Designing an antibody Fv against a cyanobacterial LuxR family regulator

This site, on a LuxR family transcriptional regulator from Cyanophyceae, poses a problem of mixed chemistry. A helix, a loop and a strand set hydrophobic side chains beside glutamates and backbone carbonyls, so a binder has to cover nonpolar surface without stranding polar groups. Every structure and change in binding described here comes from computation, not measurement.

Target sequence: MPFQASGTDNSSFKHQPIAPTSNSSCILSAEHQHELQSILMAEEGILGMVVLTETREVVDIDLGAQRIFNQIKTVSAQSERIPEEVWCVAQALIESRAIFPEHNWQIEFKFAASTALALRVQARWLVAPGDHPYVVLLFLEVKQSLRERALCEARKCNLTARELEVWLLFQANHTYRQIADKLYITLNTVKKHMKNIHAKRRSVLDFEEEWA

Starting Fv: VH: DVQLQESGPSLVKPSQTLSLTCSVTGDSIFLRILSWIRKFPGNRLEYMGYVFFRGITYYNPSLKSRISITRDTSKNQYYLDLNSVTTEDTATYYCANSAGRYWGQGTLVTVSA VL: DIVLTQSPATLSVTPGNSVSLSCRASQSVKKYLHWYQQKSHESPRLLIKYATTHVSGIPSRFRGRGRGTRFRLSINSVETEDFGMYFCQQNKQSPLTFGGGTKLEIK

This is the structural model for those sequences.
Amino acid sequence: MPFQASGTDNSSFKHQPIAPTSNSSCILSAEHQHELQSILMAEEGILGMVVLTETREVVDIDLGAQRIFNQIKTVSAQSERIPEEVWCVAQALIESRAIFPEHNWQIEFKFAASTALALRVQARWLVAPGDHPYVVLLFLEVKQSLRERALCEARKCNLTARELEVWLLFQANHTYRQIADKLYITLNTVKKHMKNIHAKRRSVLDFEEEWA
Amino acid sequence: DVQLQESGPSLVKPSQTLSLTCSVTGDSIFLRILSWIRKFPGNRLEYMGYVFFRGITYYNPSLKSRISITRDTSKNQYYLDLNSVTTEDTATYYCANSAGRYWGQGTLVTVSA
Amino acid sequence: DIVLTQSPATLSVTPGNSVSLSCRASQSVKKYLHWYQQKSHESPRLLIKYATTHVSGIPSRFRGRGRGTRFRLSINSVETEDFGMYFCQQNKQSPLTFGGGTKLEIK
Repeated sequence: MPFQASGTDNSSFKHQPIAPTSNSSCILSAEHQHELQSILMAEEGILGMVVLTETREVVDIDLGAQRIFNQIKTVSAQSERIPEEVWCVAQALIESRAIFPEHNWQIEFKFAASTALALRVQARWLVAPGDHPYVVLLFLEVKQSLRERALCEARKCNLTARELEVWLLFQANHTYRQIADKLYITLNTVKKHMKNIHAKRRSVLDFEEEWA
Repeated sequence: DVQLQESGPSLVKPSQTLSLTCSVTGDSIFLRILSWIRKFPGNRLEYMGYVFFRGITYYNPSLKSRISITRDTSKNQYYLDLNSVTTEDTATYYCANSAGRYWGQGTLVTVSA
Repeated sequence: DIVLTQSPATLSVTPGNSVSLSCRASQSVKKYLHWYQQKSHESPRLLIKYATTHVSGIPSRFRGRGRGTRFRLSINSVETEDFGMYFCQQNKQSPLTFGGGTKLEIK
């Protein structure tokens, strides 16, 4: 709920707008705090969290979210604490409520905070009895599949097309014999490819250690 | 500033397909949810349908299977197609964001022979 | 479908006086009722959302009340720019529906 829109307007509010604080806002009720803890306890891999009003005001933010925002190069047009890319996800949640307001929507998108940092951004409602809900944004680790990791390794090590095929099957826990059968090659050929793959991987690792 | 602008023909013959475009400036439609709403003579308003991000749609059952709402994120545009129109489809057509904060100016479409 | 019945259909008022517009829902919409204003040759303008919440930039003379099936929009000290159509709209249940409107006109 935007607490500033309570319906009765009086001169007692005319001179000092209330700005949200980063970490210890007393705006969030005890009921909202309890629900927030439930959300945080149910999710794995949380890198950061921010709680917002529907009008883009920060109600609560942790250090993880602040670090993520510092990595994003885009600055809000209003000099707000919330980058525009992040706010767009919150807006999608807000707009979905206009159609199905009692559905407990969760909206999730992958988001590249920088060339070195990719995240899942999840938006959901923070609801307390009798109160206007807030938006919670969770910043979560991207979970890579075994296939995605194998493809990344193949590119890093400059594997040939055949070496890639062998590597993908090996990373999927196939034995050398199973790989040979699936690719219609001999067991000795699989062993040769694995030896070349490991040599290429070791060469990359030695280079990285020298420069570290 | 977000702005929405409807465009399309102002006159359509019965049994034809009414096709309208909603052009959006000032915001990307990638994660947006858009509504098509029409206002009949006599000031009755009707929600026609919505398109969510990823192209998921919901249509008012009163329009049965005559309606199609689509989008093209590369052009930042939404589209409304209404098939087999009759004179009862004469109305001012609006696009609006789902929260009702931003509306196009509206375009009058008359269906007559 | 949830039917929203607005009354009166037309309300004549002298500027400076206050008015109250009614919207009744055929079944409970809880707080999921919103008020729009539409002046001649303009697009609808959202005034009040969720029965009572002011939209940013809307004058404080507009006030929404109600919950469930009975809702009112009050306009204190009507100004000349307030004349036009007023619609209630519910989003509790699909399809989303509007009321038939109340025309606010100069007396």

Numbering is sequential along each chain, not by an antibody scheme. Binder residues are marked heavy or light, and unmarked residues belong to the target.

Step 1. The edits are heavy Arg32His + heavy Ile33Asn + light Tyr32Arg. Heavy Arg32 hydrogen-bonds to Gln91 and the Cys88 backbone and pairs with Glu95, heavy Ile33 touches Glu95 and Ser96, and light Tyr32 lies against Pro101 and Glu102. Predicted binding is sharply reduced from the start. No reliable pose emerges, and the loss cannot be assigned to one edit.

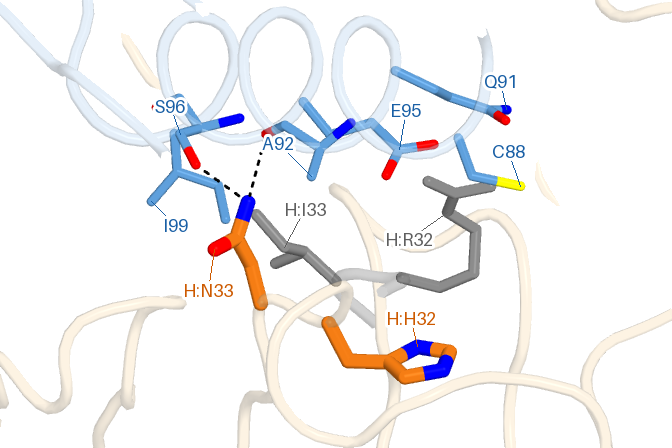
Heavy Arg32His + heavy Ile33Asn near Cys88, Gln91 and Glu95, with old side chains gray, new ones orange and target residues blue. In every panel, a dashed line is a polar contact in that particular model; the description keeps to bonds found in a majority of the models.

Step 2. Heavy Leu31Tyr + heavy Ser98Thr + light Asn91Ile alters a leucine touching Cys88, Val89 and Phe109, a serine bonded to the Glu95 backbone, and an asparagine bonded to the Ala98 backbone. The set is computed to be strongly unfavorable. The Fv cannot be placed with confidence, perhaps through crowding or lost hydrogen bonds.

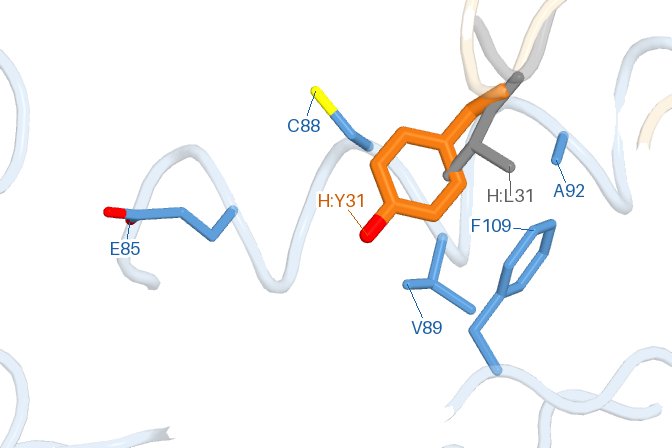
Heavy Leu31Tyr beside Cys88, Val89 and Phe109.

Step 3. Heavy Leu31Gly alone removes the side chain lying on Cys88, Val89 and Phe109. This is predicted to be very damaging, and the start remains the running best. There is no dependable pose, but in this background CDR-H1 probably relies on the leucine for packing or shape.

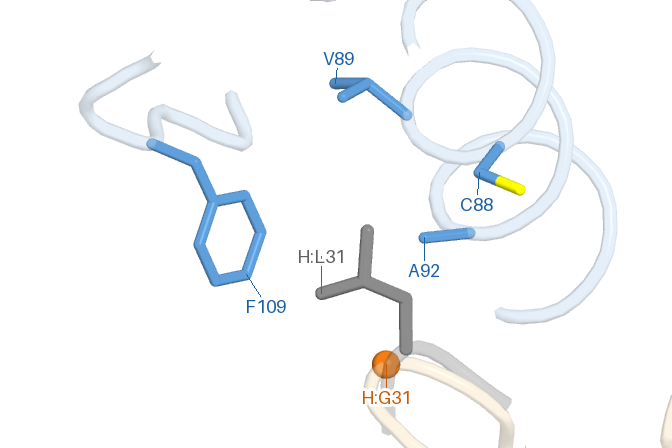
Heavy Leu31Gly with Cys88, Val89, Ala92 and Phe109.

Step 4. Heavy Ile33Val trims a residue that touches Glu95 and Ser96 and bonds to Glu95 through its backbone. The modelled interface improves, and the edit is kept. Valine retains both interactions with Glu95 but leaves Ser96, so the smaller branch may simply fit the helix more easily.

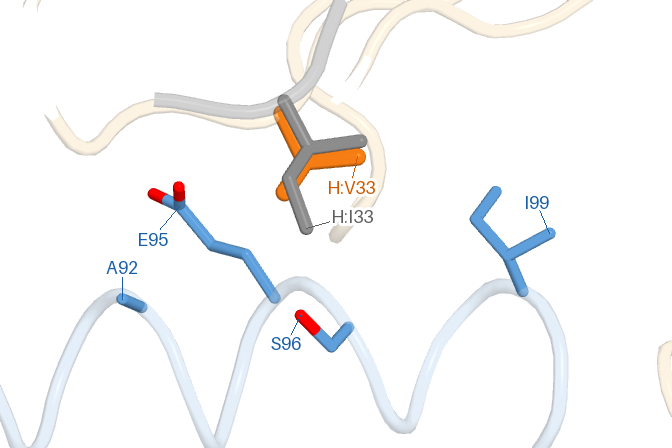
Heavy Ile33Val against Glu95 and Ser96.

Step 5. Heavy Ile56Asn changes a CDR-H2 residue with no persistent target contact. Predicted binding is improved, giving a new running best. The pose shifts, and the asparagine meets Glu210 and Trp211 near the target's C terminus, bonding to the Glu210 backbone. Heavy Phe52 and heavy Arg54 also reach this tail, while heavy Arg32 loses its bond to Cys88. Either the amide or the shift could be responsible.

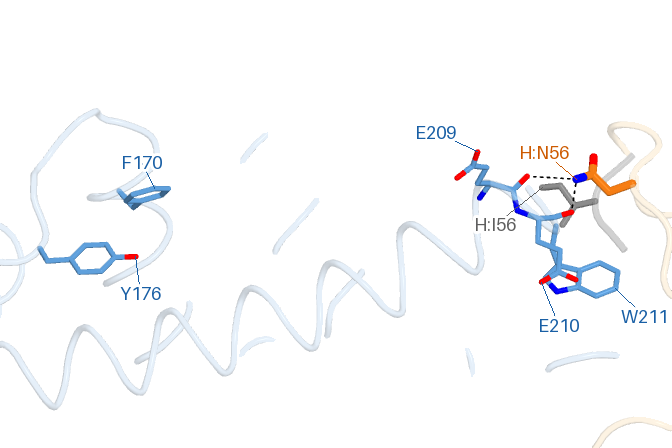
Heavy Ile56Asn near Glu209, Glu210 and Trp211.

Step 6. Heavy Arg54Asp reverses the charge of a residue bonded to the Ala212 backbone. The edit is predicted to be advantageous and is carried forward. Aspartate finds no steady partner, heavy Phe53 gains Trp105, and several tail contacts disappear, including the bond from heavy Asn56. The tail therefore seems dispensable, though the contacts do not clearly explain the gain.

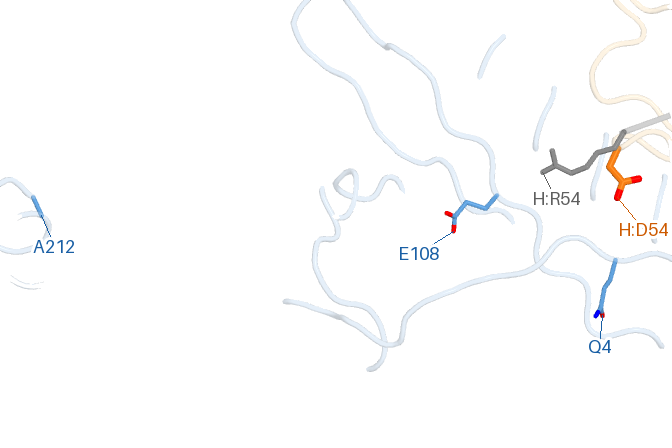
Heavy Arg54Asp with Gln4, Glu108 and Ala212.

Step 7. Heavy Ser98Leu enlarges a CDR-H3 residue resting on Glu95 and Ile99. Predicted binding is greatly reduced. No trustworthy pose results; leucine is probably too large for a position so close to the helix.

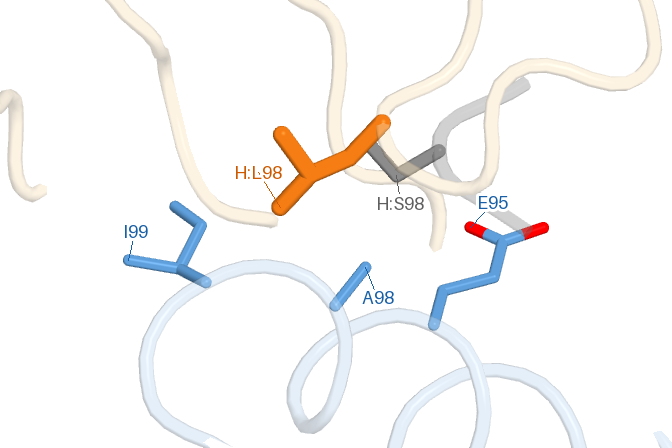
Heavy Ser98Leu beside Glu95, Ala98 and Ile99.

Step 8. Heavy Arg32Met replaces the arginine that bonds to Gln91 and forms a salt bridge with Glu95. The modelled interface deteriorates badly. Methionine holds no stable contact, the heavy Val33 backbone releases Glu95, and heavy Phe53 leaves Trp105 and Ile107. The guanidinium group appears to help seat the neighboring loops.

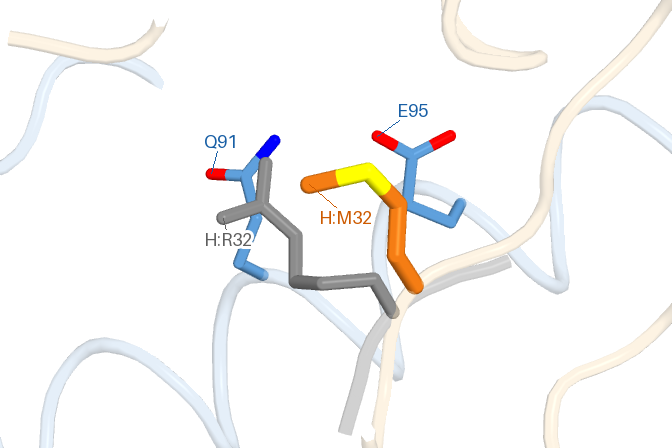
Heavy Arg32Met facing Gln91 and Glu95.

Step 9. Heavy Phe30Ile exchanges a ring that touches Phe109 for a branched chain. Predicted binding is essentially unchanged, and the running best stands. Isoleucine makes no lasting contact, which suggests that the ring contributes little.

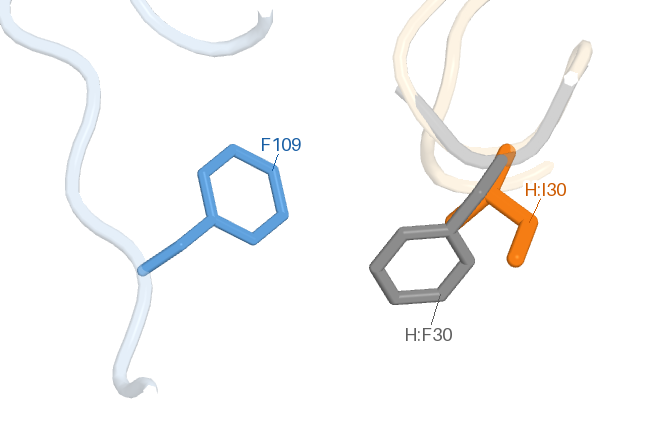
Heavy Phe30Ile near Phe109.

Step 10. The edits are heavy Leu31Gly + heavy Ala99Thr + light Ser94Gln. The leucine covers Cys88, Val89 and Phe109, the alanine grazes Glu95 and Ala98, and the serine only brushes Phe100. The combination is computed to be favorable and becomes the running best. Threonine presses against Glu95, while glutamine bonds to the Ile99 backbone and lies on Phe100. Glycine makes only faint contact, and heavy Phe30 now reaches Cys88. Given step 3, the companion edits or the intervening ones may compensate for the missing leucine, but no single edit can be credited.

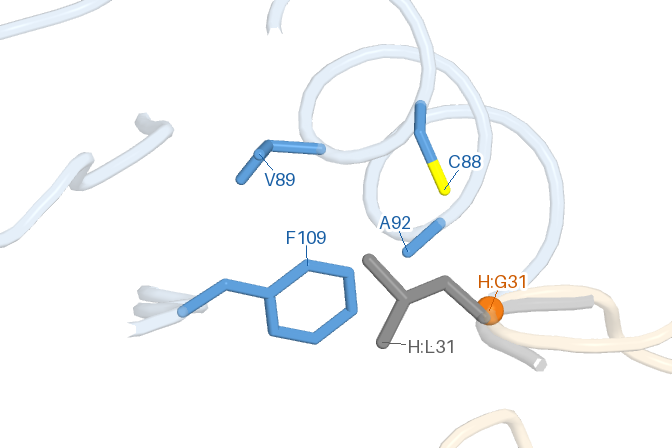
Heavy Leu31Gly opposite Cys88, Val89, Ala92 and Phe109.

Step 11. Heavy Ser35Trp + heavy Asn97Lys + heavy Thr99Val changes a serine grazing Ile99, an asparagine grazing Glu95, and the threonine against Glu95. Together they are predicted to be highly damaging. Tryptophan meets Ile99 and valine meets Glu95 and Ala98, but lysine has no steady partner. Heavy Ser98 loses its packing and its bond to the Glu95 backbone, bonding to the side chain instead, so added bulk may be displacing it.

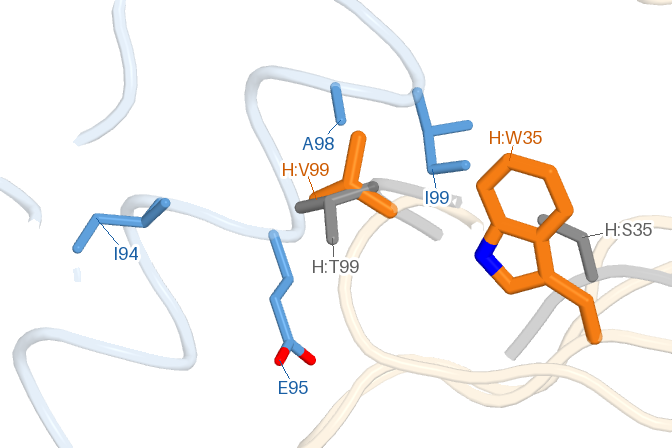
Heavy Thr99Val + heavy Ser35Trp near Glu95, Ala98 and Ile99.

Step 12. Light Leu96Lys puts a charge where leucine skims Ala98 and Ile99. Predicted binding is reduced. Lysine bonds to the Ala98 backbone, but heavy Phe52 and heavy Tyr58 both lose Phe100. The bond probably does not repay that lost packing and the cost of desolvating a charge.

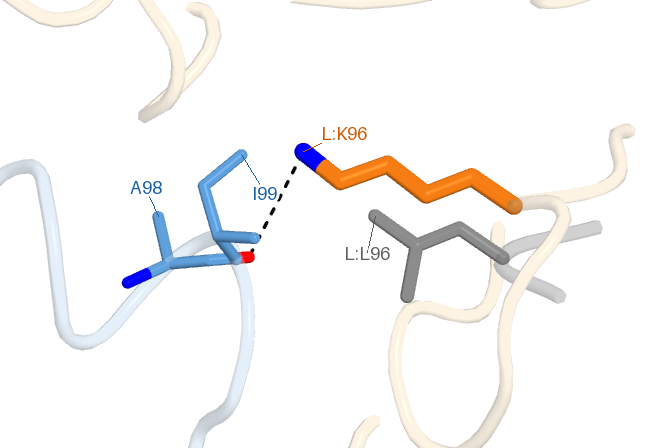
Light Leu96Lys beside Ala98 and Ile99.

Step 13. Heavy Phe30Asp + heavy Phe53Thr + light Tyr32Arg replaces three aromatic residues. The first touches Cys88 and Phe109, the second Ala92, Ile107 and Phe109, and the third Pro101 and Glu102. The result is computed to be very unfavorable. No convincing pose remains, plausibly because so much nonpolar surface goes at once.

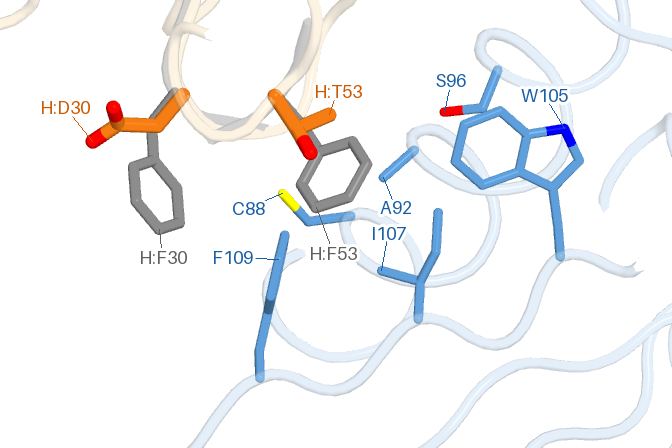
Heavy Phe53Thr + heavy Phe30Asp with Cys88, Ala92, Ile107 and Phe109.

Step 14. Light Lys92Ile replaces a lysine salt-bridged to Glu102. The edit is predicted to be tolerated, with no clear gain, and is not kept. Isoleucine only grazes Pro101 and Glu102. The bridge may be expendable because light Lys30 also pairs with Glu102.

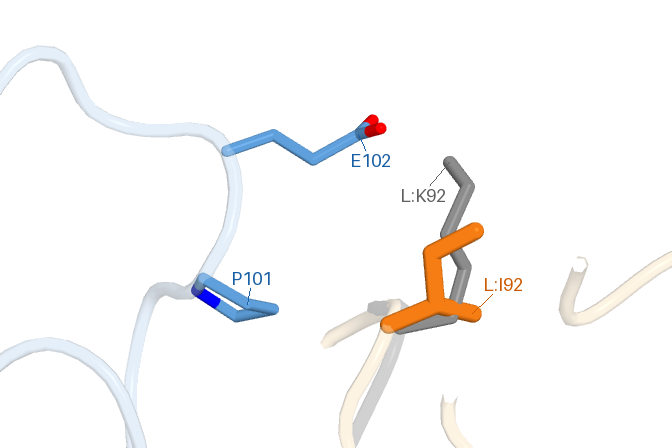
Light Lys92Ile next to Pro101 and Glu102.

Step 15. Heavy Phe30Leu swaps the ring on Cys88 and Phe109 for an aliphatic chain. Predicted binding is about the same, so phenylalanine stays. Leucine hardly reaches either residue, heavy Gly31 gains a backbone bond with Ala92, and heavy Arg32 loses its bond to Gln91. These changes may offset one another.

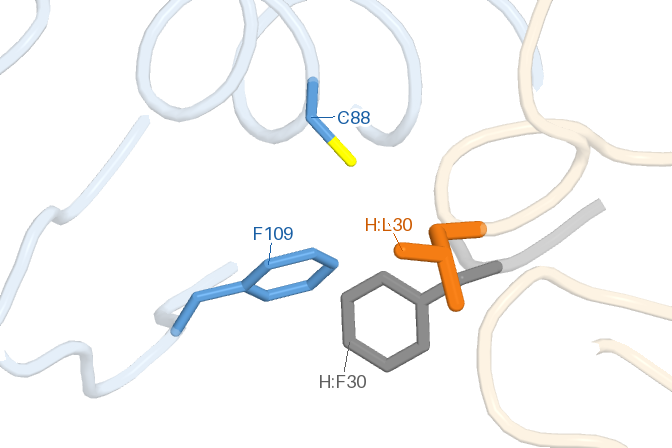
Heavy Phe30Leu near Cys88 and Phe109.

Step 16. Heavy Phe53Asp puts a carboxylate in place of the ring on Ala92, Ile107 and Phe109. Predicted binding is severely reduced. No reliable pose is found, but this hydrophobic patch would offer a charge little in return for shedding water.

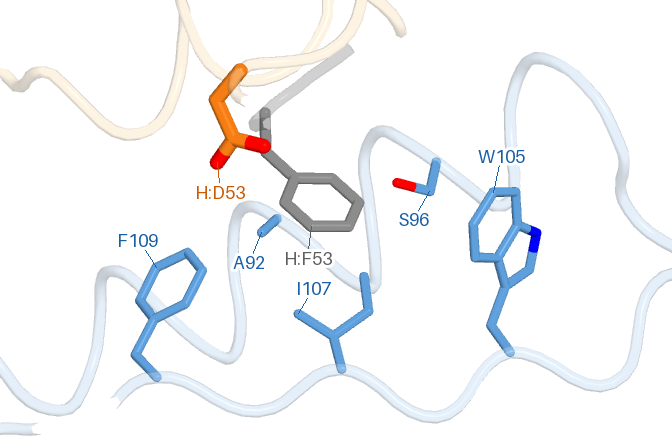
Heavy Phe53Asp with Ala92, Trp105, Ile107 and Phe109.

Step 17. Heavy Phe30Thr substitutes a small polar residue for the ring touching Cys88 and Phe109. Predicted binding is effectively unchanged, and the edit is not retained. Threonine keeps Cys88, heavy Gly31 bonds to the Ala92 backbone, and heavy Asp27 replaces heavy Arg32 in bonding to Gln91. This position apparently does not require a ring.

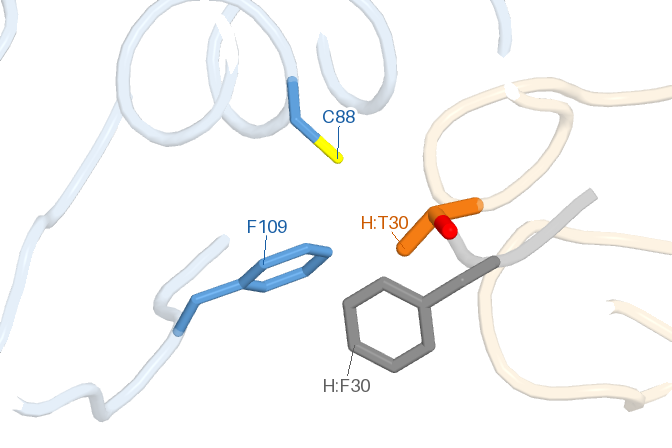
Heavy Phe30Thr beside Cys88 and Phe109.

The overall best is the design from step 10, carrying heavy Leu31Gly + heavy Ile33Val + heavy Arg54Asp + heavy Ile56Asn + heavy Ala99Thr + light Ser94Gln. Its predicted binding is greatly improved over the start, and its interface is modelled with confidence.

Final Fv: VH: DVQLQESGPSLVKPSQTLSLTCSVTGDSIFGRVLSWIRKFPGNRLEYMGYVFFDGNTYYNPSLKSRISITRDTSKNQYYLDLNSVTTEDTATYYCANSTGRYWGQGTLVTVSA VL: DIVLTQSPATLSVTPGNSVSLSCRASQSVKKYLHWYQQKSHESPRLLIKYATTHVSGIPSRFRGRGRGTRFRLSINSVETEDFGMYFCQQNKQQPLTFGGGTKLEIK

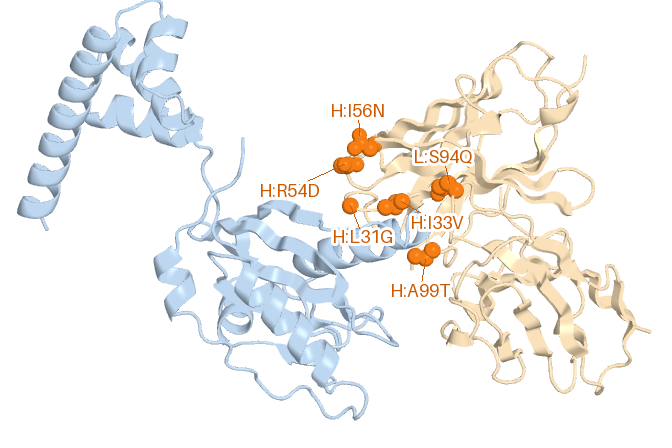
The final complex, with the target pale blue, the binder pale orange and side chains that differ from the start as orange spheres.

The predictions favor aromatic cover for the target's hydrophobic surface: heavy Phe53 on Ala92, Ile107 and Phe109, alongside heavy Tyr50, heavy Phe52 and heavy Tyr58 around Ile99 and Phe100, although these last three are untested by edits. Along the helix they favor arginine at heavy 32 near Gln91 and Glu95, valine at heavy 33, and a small serine at heavy 98. The best model also has heavy Thr99 against Glu95, the amides of light Asn91 and light Gln94 bonded to the backbone of Ala98 and Ile99, and light Tyr32 on Pro101 and Glu102, though none of these is tested alone.

Heavy 30 accepts isoleucine, leucine or threonine, and light 92 can give up its salt bridge. Glycine at heavy 31 is supported only in the company of other edits. The predictions argue against a carboxylate at heavy 53, a nonpolar replacement for heavy Arg32, extra bulk at heavy 98, and lysine at light 96.